# Refining a minibinder against Mycobacterium tuberculosis thioredoxin

The target is thioredoxin from Mycobacterium tuberculosis, a small protein that reduces disulfide bonds in other proteins.

Target sequence: TDSEKSATIKVTDASFATDVLSSNKPVLVDFWATWCGPCKMVAPVLEEIATERATDLTVAKLDVDTNPETARNFQVVSIPTLILFKDGQPVKRIVGAKGKAALLRELSDVVPNLN

Starting minibinder: EEERFRLTREEALELFEEQYRELRRRGFPNPREQLEEYYRSFVFEEPFDFEDFFREVLERARR

Backbone model:
């Protein structure tokens, strides 16, 4: 039901241009994989951010196992890696598993009104 | 609101063992370096030497 729905969106090699590069809002893309333990620790934090900041930011998730083209194009060689896209350009890269306070601080200089 | 995730040593060993196996199996470059990045990203209940820790991870991953 509604409690099972995620605030993040799934993006793929096929949808990346439309959902991320052409987006009117900044998009924080989580490059992850099902086998990645540290990625799973970050996932709930990203859901919180996506819910709380929906008006200012889109949070997207891209599985690198099934979407290797995009991972390669943006040189993602370790996971988790978060890349913030704004106006179709990668403007911030955050490597490794970080908690909510650290992520919001990293994003605050590029996405206004993130407290 | 956390800056970094906190792990016990046992939680870290379990996590890093599985992560090392998967990085190796999938052909990711420099799996040791990636584990060291994780090590620096987490907070541990007590400090321990990364080299000793990594050696134990390797021993577990070989089983």
């Amino acid at each position: 039901t509604d409690s099972e729905k995620s605030a993040t969106i799934k993006v793929t090699d096929a949808s990346f241009a439309t959902d991320v590069l052409s987006s009117n809002k900044p998009v924080l893309v989580d490059f992850w994989a099902t086998w990645c333990g540290p990625c799973k620790m970050v996932a709930p934090v990203l859901e919180e951010i996506a819910t709380e900041r929906a008006t200012d930011l889109t949070v997207a998730k891209l599985d690198v196992d099934t979407n290797p083209e995009t991972a390669r194009n943006f040189q993602v060689v370790s996971i988790p890696t978060l890349i913030l896209f704004k106006d179709g350009q990668p403007v911030k890269r955050i490597v490794g598993a970080k908690g909510k306070a650290a992520l919001l601080r990293e994003l605050s200089d590029v996405v206004p009104n993130l407290n | 609101e956390e800056e970094r995730f906190r792990l016990t040593r046992e939680e870290a060993l379990e996590l890093f063992e599985e992560q090392y196996r998967e990085l190796r199996r999938r052909g990711f470059p420099n799996p040791r370096e990636q584990l060291e990045e994780y090590y620096r990203s987490f907070v541990f209940e007590e400090p321990f030497d990364f080299e000793d820790f990594f050696r134990e991870v390797l021993e577990r991953a070989r089983r």

The target site runs from W35 and C36 into a helix bearing P38, M41, V42 and V45. Nearby lie D65, the loops V77 to P80 and G96 to G99, and a helix beginning at K100.

Each candidate makes one or more replacements in the incumbent, the best binder so far. All structures and effects on binding here are computed predictions, not measurements.

## 1. Y38->V

Y38, in the binder's second helix, rests on target P38 and hydrogen-bonds to the target's I79 backbone. Does Y38->V favour binding or disfavour it?

Result: Favours it, in the prediction, and this candidate becomes the incumbent. Valine still meets target P38, while binder Q19 takes over the I79 bond and binder E37 bonds to target S78. The smaller side chain may give these neighbours room.

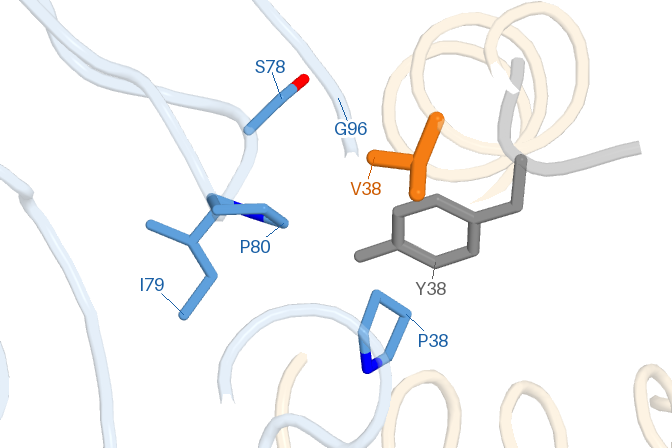
Y38->V, with the old side chain gray, the new one orange, and target residues including P38, S78 and I79 blue. Each close-up shows one of several predicted models, with close polar atoms joined by dashes; the text counts only contacts that most of the models share.

## 2. E3->D/E18->D/V43->S

Binder loop residue E3 pairs backbones with target G99 and forms a salt bridge to target R105. The binder's E18, in its first helix, grazes target W35, and its loop residue V43 has no lasting contact. After these replacements, does it bind more or less avidly?

Result: Slightly less avidly, the prediction suggests, so the incumbent stays. D3 keeps the old interactions and adds target A101, while D18 and S43 make no stable contact. Nothing here clearly explains the dip.

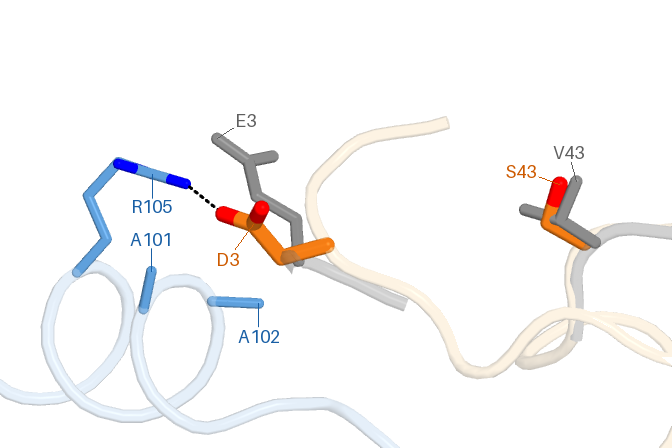
E3->D/V43->S, with target A101, A102 and R105.

## 3. Q19->F/E22->L/S41->Y

In the binder's first helix, Q19 touches target W35 and C36 and bonds to the I79 backbone, while E22 leans on W35. In its second helix, S41 meets target G96 and A97, bonding to the latter's backbone. Are these replacements good or bad for binding?

Result: Very bad for predicted binding, and the incumbent stands. The binder can no longer be placed reliably. Bulky groups may not fit where polar ones reached the target's backbone, though no single replacement can be blamed.

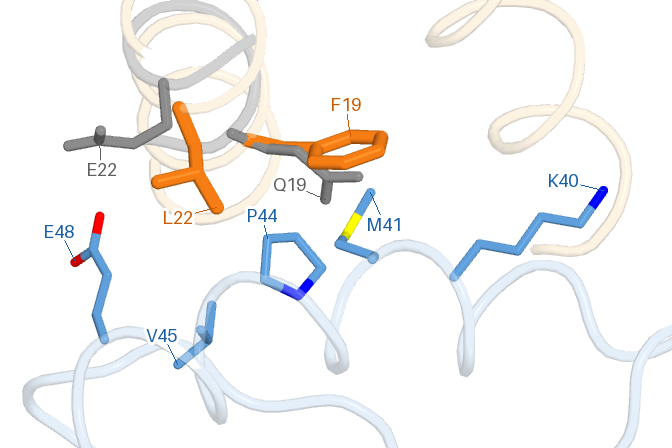
Q19->F/E22->L, with the old binder overlaid on the new pose beside target K40, M41, P44, V45 and E48.

## 4. E3->D/L23->G/R26->H

Binder E3 engages target G99 and R105. The binder's first-helix residues L23 and R26 lie against target W35, and R26 forms a salt bridge with target D65. Does this candidate weaken or strengthen the association?

Result: It is predicted to do neither appreciably, and is not kept. D3 preserves the old contacts, G23 only brushes W35, and H26 touches W35 and hydrogen-bonds to D65. That bond may stand in for the salt bridge.

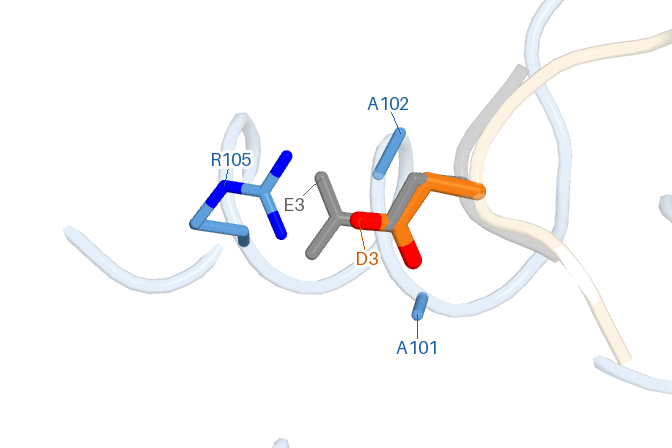
E3->D, with target A101, A102 and R105.

## 5. E2->D/E3->D/V38->L

Binder loop residue E2 skims target G99 to A101, its neighbour E3 holds target G99 and R105, and binder V38 sits on target P38. Do these replacements favour binding or disfavour it?

Result: They slightly favour modelled binding, giving a new incumbent. D2 has no lasting contact, and L38 stays on P38. D3 now hydrogen-bonds to the backbone of target K100, A101 and A102. Aspartate suits the exposed amides at the start of a helix, so this cap may help. It did not form in the earlier D3 candidates, however, and the credit belongs to the set.

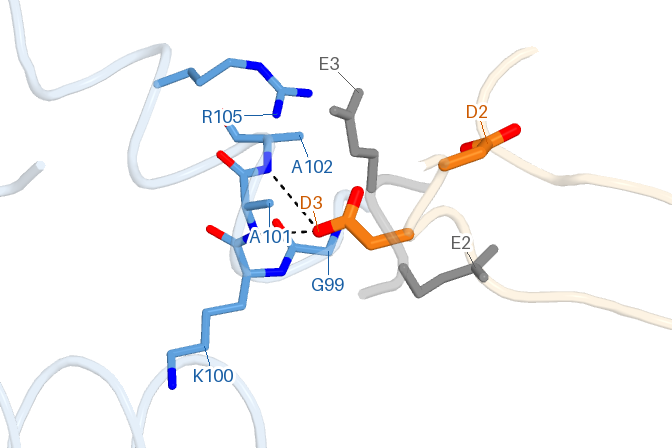
E2->D/E3->D, with target G99 to A102 and R105.

## 6. R26->H

Binder R26 lies against target W35 and pairs with the charge of target D65. Good or bad for binding: R26->H alone?

Result: Bad, as computed, so arginine stays. H26 touches and hydrogen-bonds to W35 but loses D65, and binder Q19 loses its bond to target I79. Histidine reached D65 in the neutral candidate 4, which suggests that some polar link to this aspartate matters.

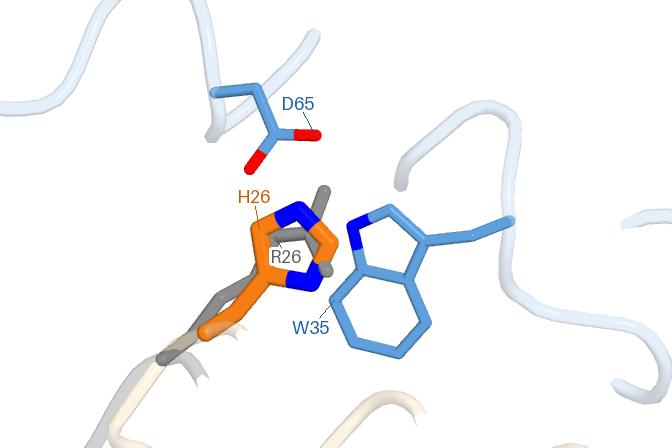
R26->H, with target W35 and D65.

## 7. E1->D

E1, at the tip of the binder's opening loop, makes no stable target contact. Does E1->D weaken or strengthen the association?

Result: Neither, as far as the prediction shows, and the incumbent remains. D1 only grazes target R105, so this conservative change probably matters little.

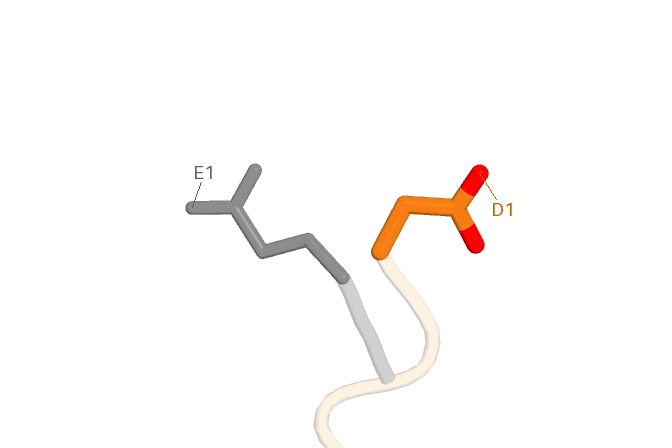
E1->D, with no target residue close enough to draw.

## 8. F28->R

F28, in the loop between the binder's helices, nestles against target W35, V77 and S78. Does F28->R favour binding or disfavour it?

Result: Disfavours it, by prediction, so phenylalanine stays. Arginine bonds to the V77 backbone but gives up the ring's packing, apparently a poor trade on this largely nonpolar patch. Binder D3 also loses its bonds to target K100 and A101.

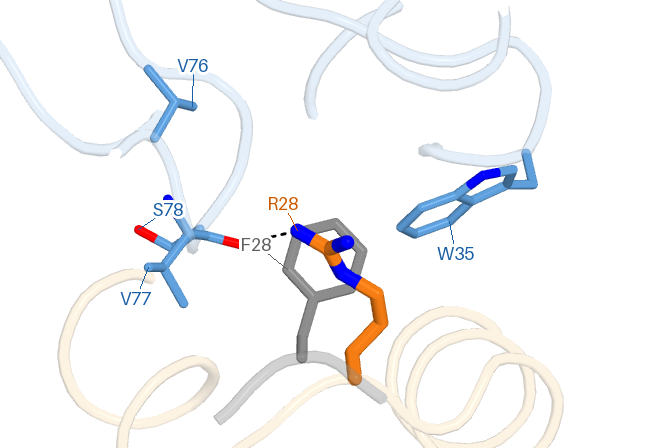
F28->R, with target W35, V76, V77 and S78.

## 9. Q19->H/L23->G/F28->R

Binder Q19 touches target P38 and bonds to the I79 backbone. Binder L23 brushes target W35, and binder F28 covers W35, V77 and S78. After these replacements, does the binder bind more or less avidly?

Result: Less avidly, the prediction suggests, and the incumbent holds. H19 meets target W35, C36 and P38 without the I79 bond, and G23 remains marginal. R28 touches W35 and bonds to the target's V76 and V77 backbone. Since F28->R was unfavourable alone, it is a likely contributor.

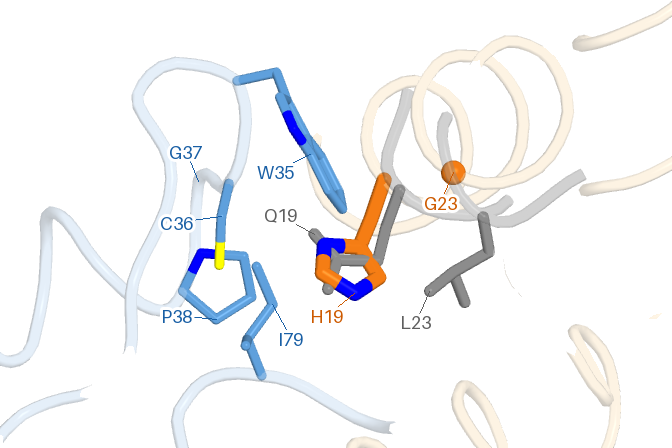
Q19->H/L23->G, with target W35 to P38 and I79.

## 10. D3->H

Binder D3 touches target G99 and A101 and caps the helix beginning at K100. Good or bad for binding: D3->H?

Result: Bad for computed binding, so aspartate stays. Histidine keeps the packing and pairs backbones with G99, but the capping bonds vanish. A ring probably cannot satisfy those amides as a compact carboxylate can.

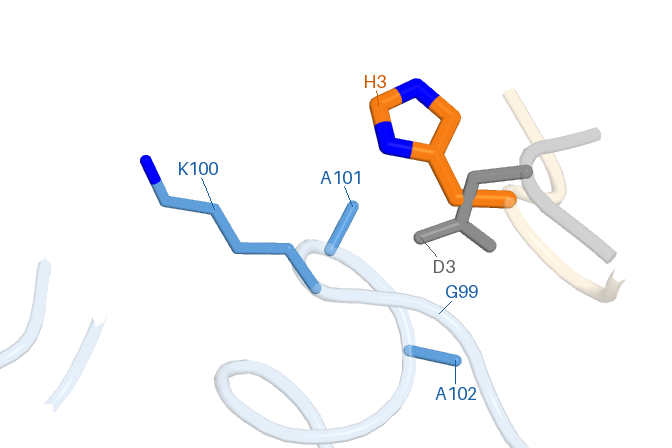
D3->H, with target G99 to A102.

## 11. E14->R/Q19->H/F44->Y

Binder Q19 contacts target P38 and the I79 backbone. Neither E14, in the binder's first helix, nor its loop residue F44 has a lasting target contact. Does this candidate weaken or strengthen the association?

Result: It is predicted to strengthen it, and becomes the incumbent. H19 lies against target W35 and C36 while keeping the I79 hydrogen bond, which it lacked in candidate 9. That combination may explain the gain, but R14 and Y44, though still without stable contacts, could contribute indirectly.

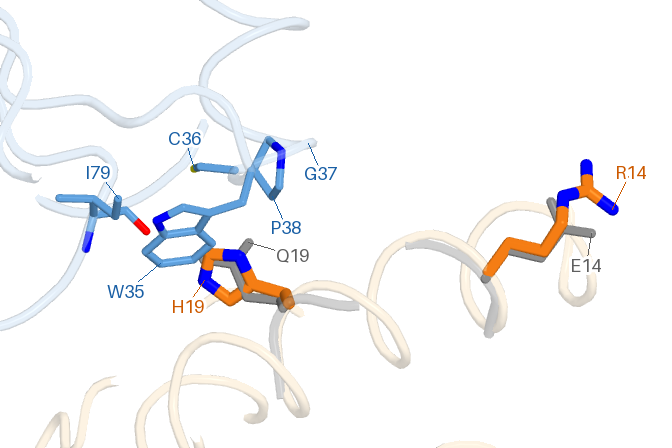
E14->R/Q19->H, with target W35 to P38 and I79.

## 12. D3->H/F5->W/F28->Y

Binder D3 caps the target helix at K100. Binder loop residue F5 sits among target M41, V42, V45, A97 and K98, and binder F28 covers target W35, V77 and S78. Do these replacements favour binding or disfavour it?

Result: They disfavour modelled binding and are dropped. H3 has no stable contact, W5 loses V42 and V45 while gaining target G99, and Y28 keeps only W35. The larger rings may fit poorly, but D3->H was already unfavourable alone.

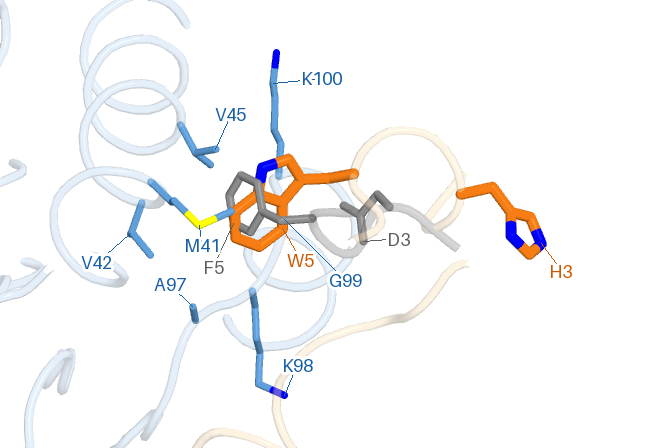
D3->H/F5->W, with target M41, V42, V45 and A97 to K100.

## 13. R26->H/E36->R

Binder R26 holds target W35 and D65, while E36, in the binder's second helix, makes no lasting contact. After these replacements, does the binder bind more or less avidly?

Result: Less avidly, as modelled, so the incumbent stays. H26 again bonds to W35 and loses D65, R36 finds no stable partner, and binder H19 loses its bond to target I79. The resemblance to candidate 6 points to position 26.

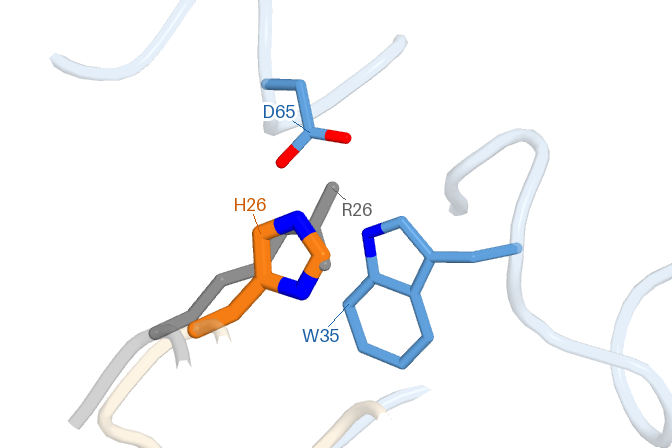
R26->H, with target W35 and D65.

## 14. H19->Q/F28->W/Q34->N

Binder H19 contacts target W35, C36 and I79, and binder F28 covers target W35, V77 and S78. Q34, in the binder's second helix, touches S78 and bonds to the V77 backbone. Are these replacements good or bad for binding?

Result: Bad, in the prediction, and none is kept. Yet Q19 and N34 retain the backbone bonds, and W28 extends to target V64 and I79. Binder F5 loses target V45, but the contacts offer no clear explanation.

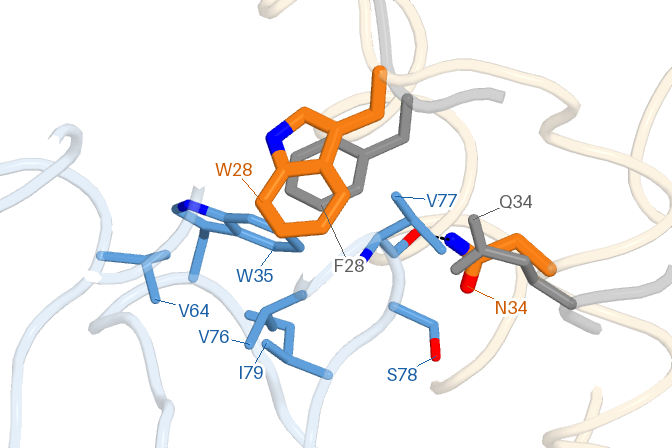
F28->W/Q34->N, with target W35, V64 and V76 to I79.

## 15. E1->D/Y39->S

Neither the binder's terminal E1 nor Y39, in its second helix, has a stable target contact. Does this candidate weaken or strengthen the association?

Result: It strengthens the computed association and becomes the incumbent. Neither new residue engages the target steadily, so contacts do not explain the gain. Because E1->D alone was neutral in an earlier incumbent, an indirect effect of S39 is plausible.

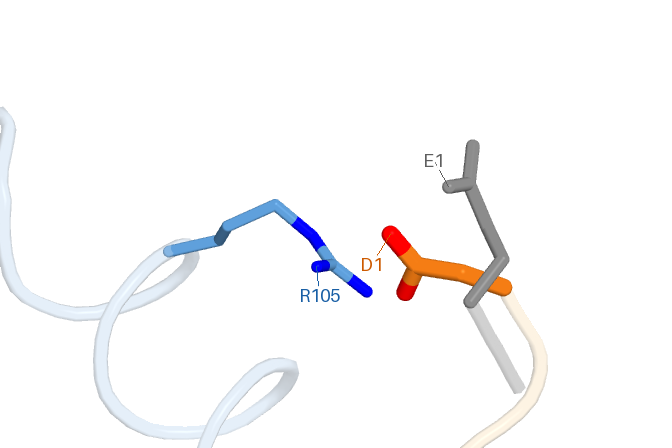
E1->D, with target R105.

## 16. E22->I/L23->W/R26->F

Along the binder's first helix, E22 leans on target W35, L23 brushes it, and R26 touches it while forming the salt bridge to target D65. Do these replacements favour binding or disfavour it?

Result: They strongly disfavour predicted binding, and the incumbent stands. No reliable arrangement of the complex emerges. Crowding around W35 and loss of the D65 partner are possible causes.

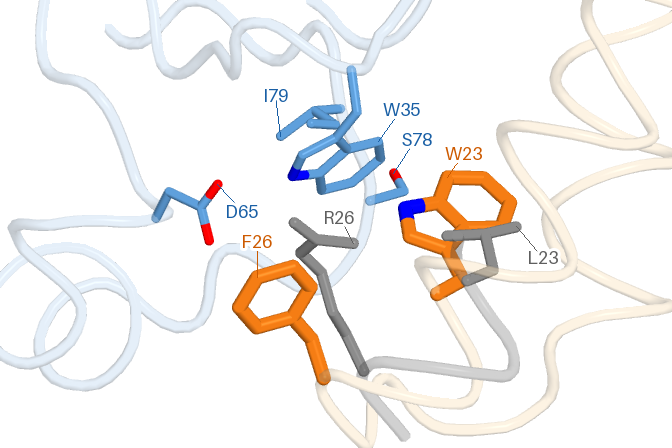
L23->W/R26->F, with target W35, D65, S78 and I79.

## What this target wants from a binder

The best design overall is candidate 15, predicted to bind far better than the start. It carries E1->D/E2->D/E3->D/E14->R/Q19->H/Y38->L/Y39->S/F44->Y.

Final sequence: DDDRFRLTREEALRLFEEHYRELRRRGFPNPREQLEELSRSFVYEEPFDFEDFFREVLERARR

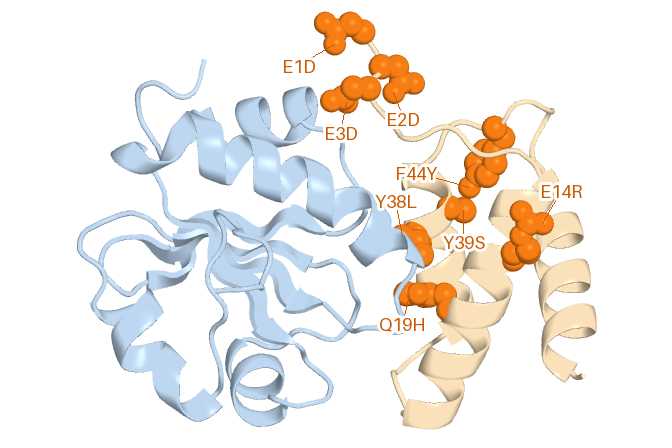
The whole final complex, with the target pale blue, the binder pale orange, and side chains that differ from the start as orange spheres.

The predictions favour nonpolar cover for the target surface from P38 to V45, supplied by binder F5, L7, L15, L38 and F42. At binder position 38 they prefer an aliphatic side chain to tyrosine. At position 28 they favour phenylalanine against target W35 and V77.

Around this core, they favour polar groups that reach the target's backbone: binder D3 at the helix beginning at K100, binder Q34 at V77 and binder S41 at A97. Binder H19 fits beside target W35, C36 and I79, although its benefit was never isolated and it finally packs against I79 without the hydrogen bond. Binder R26 suits its place by lying along target W35 while pairing with D65.

The predictions argue against histidine at binder position 3, arginine at 28, and losing the link to target D65. The largest predicted losses come from putting several bulky or hydrophobic side chains at once into the mostly polar positions facing W35 and the neighbouring target loops.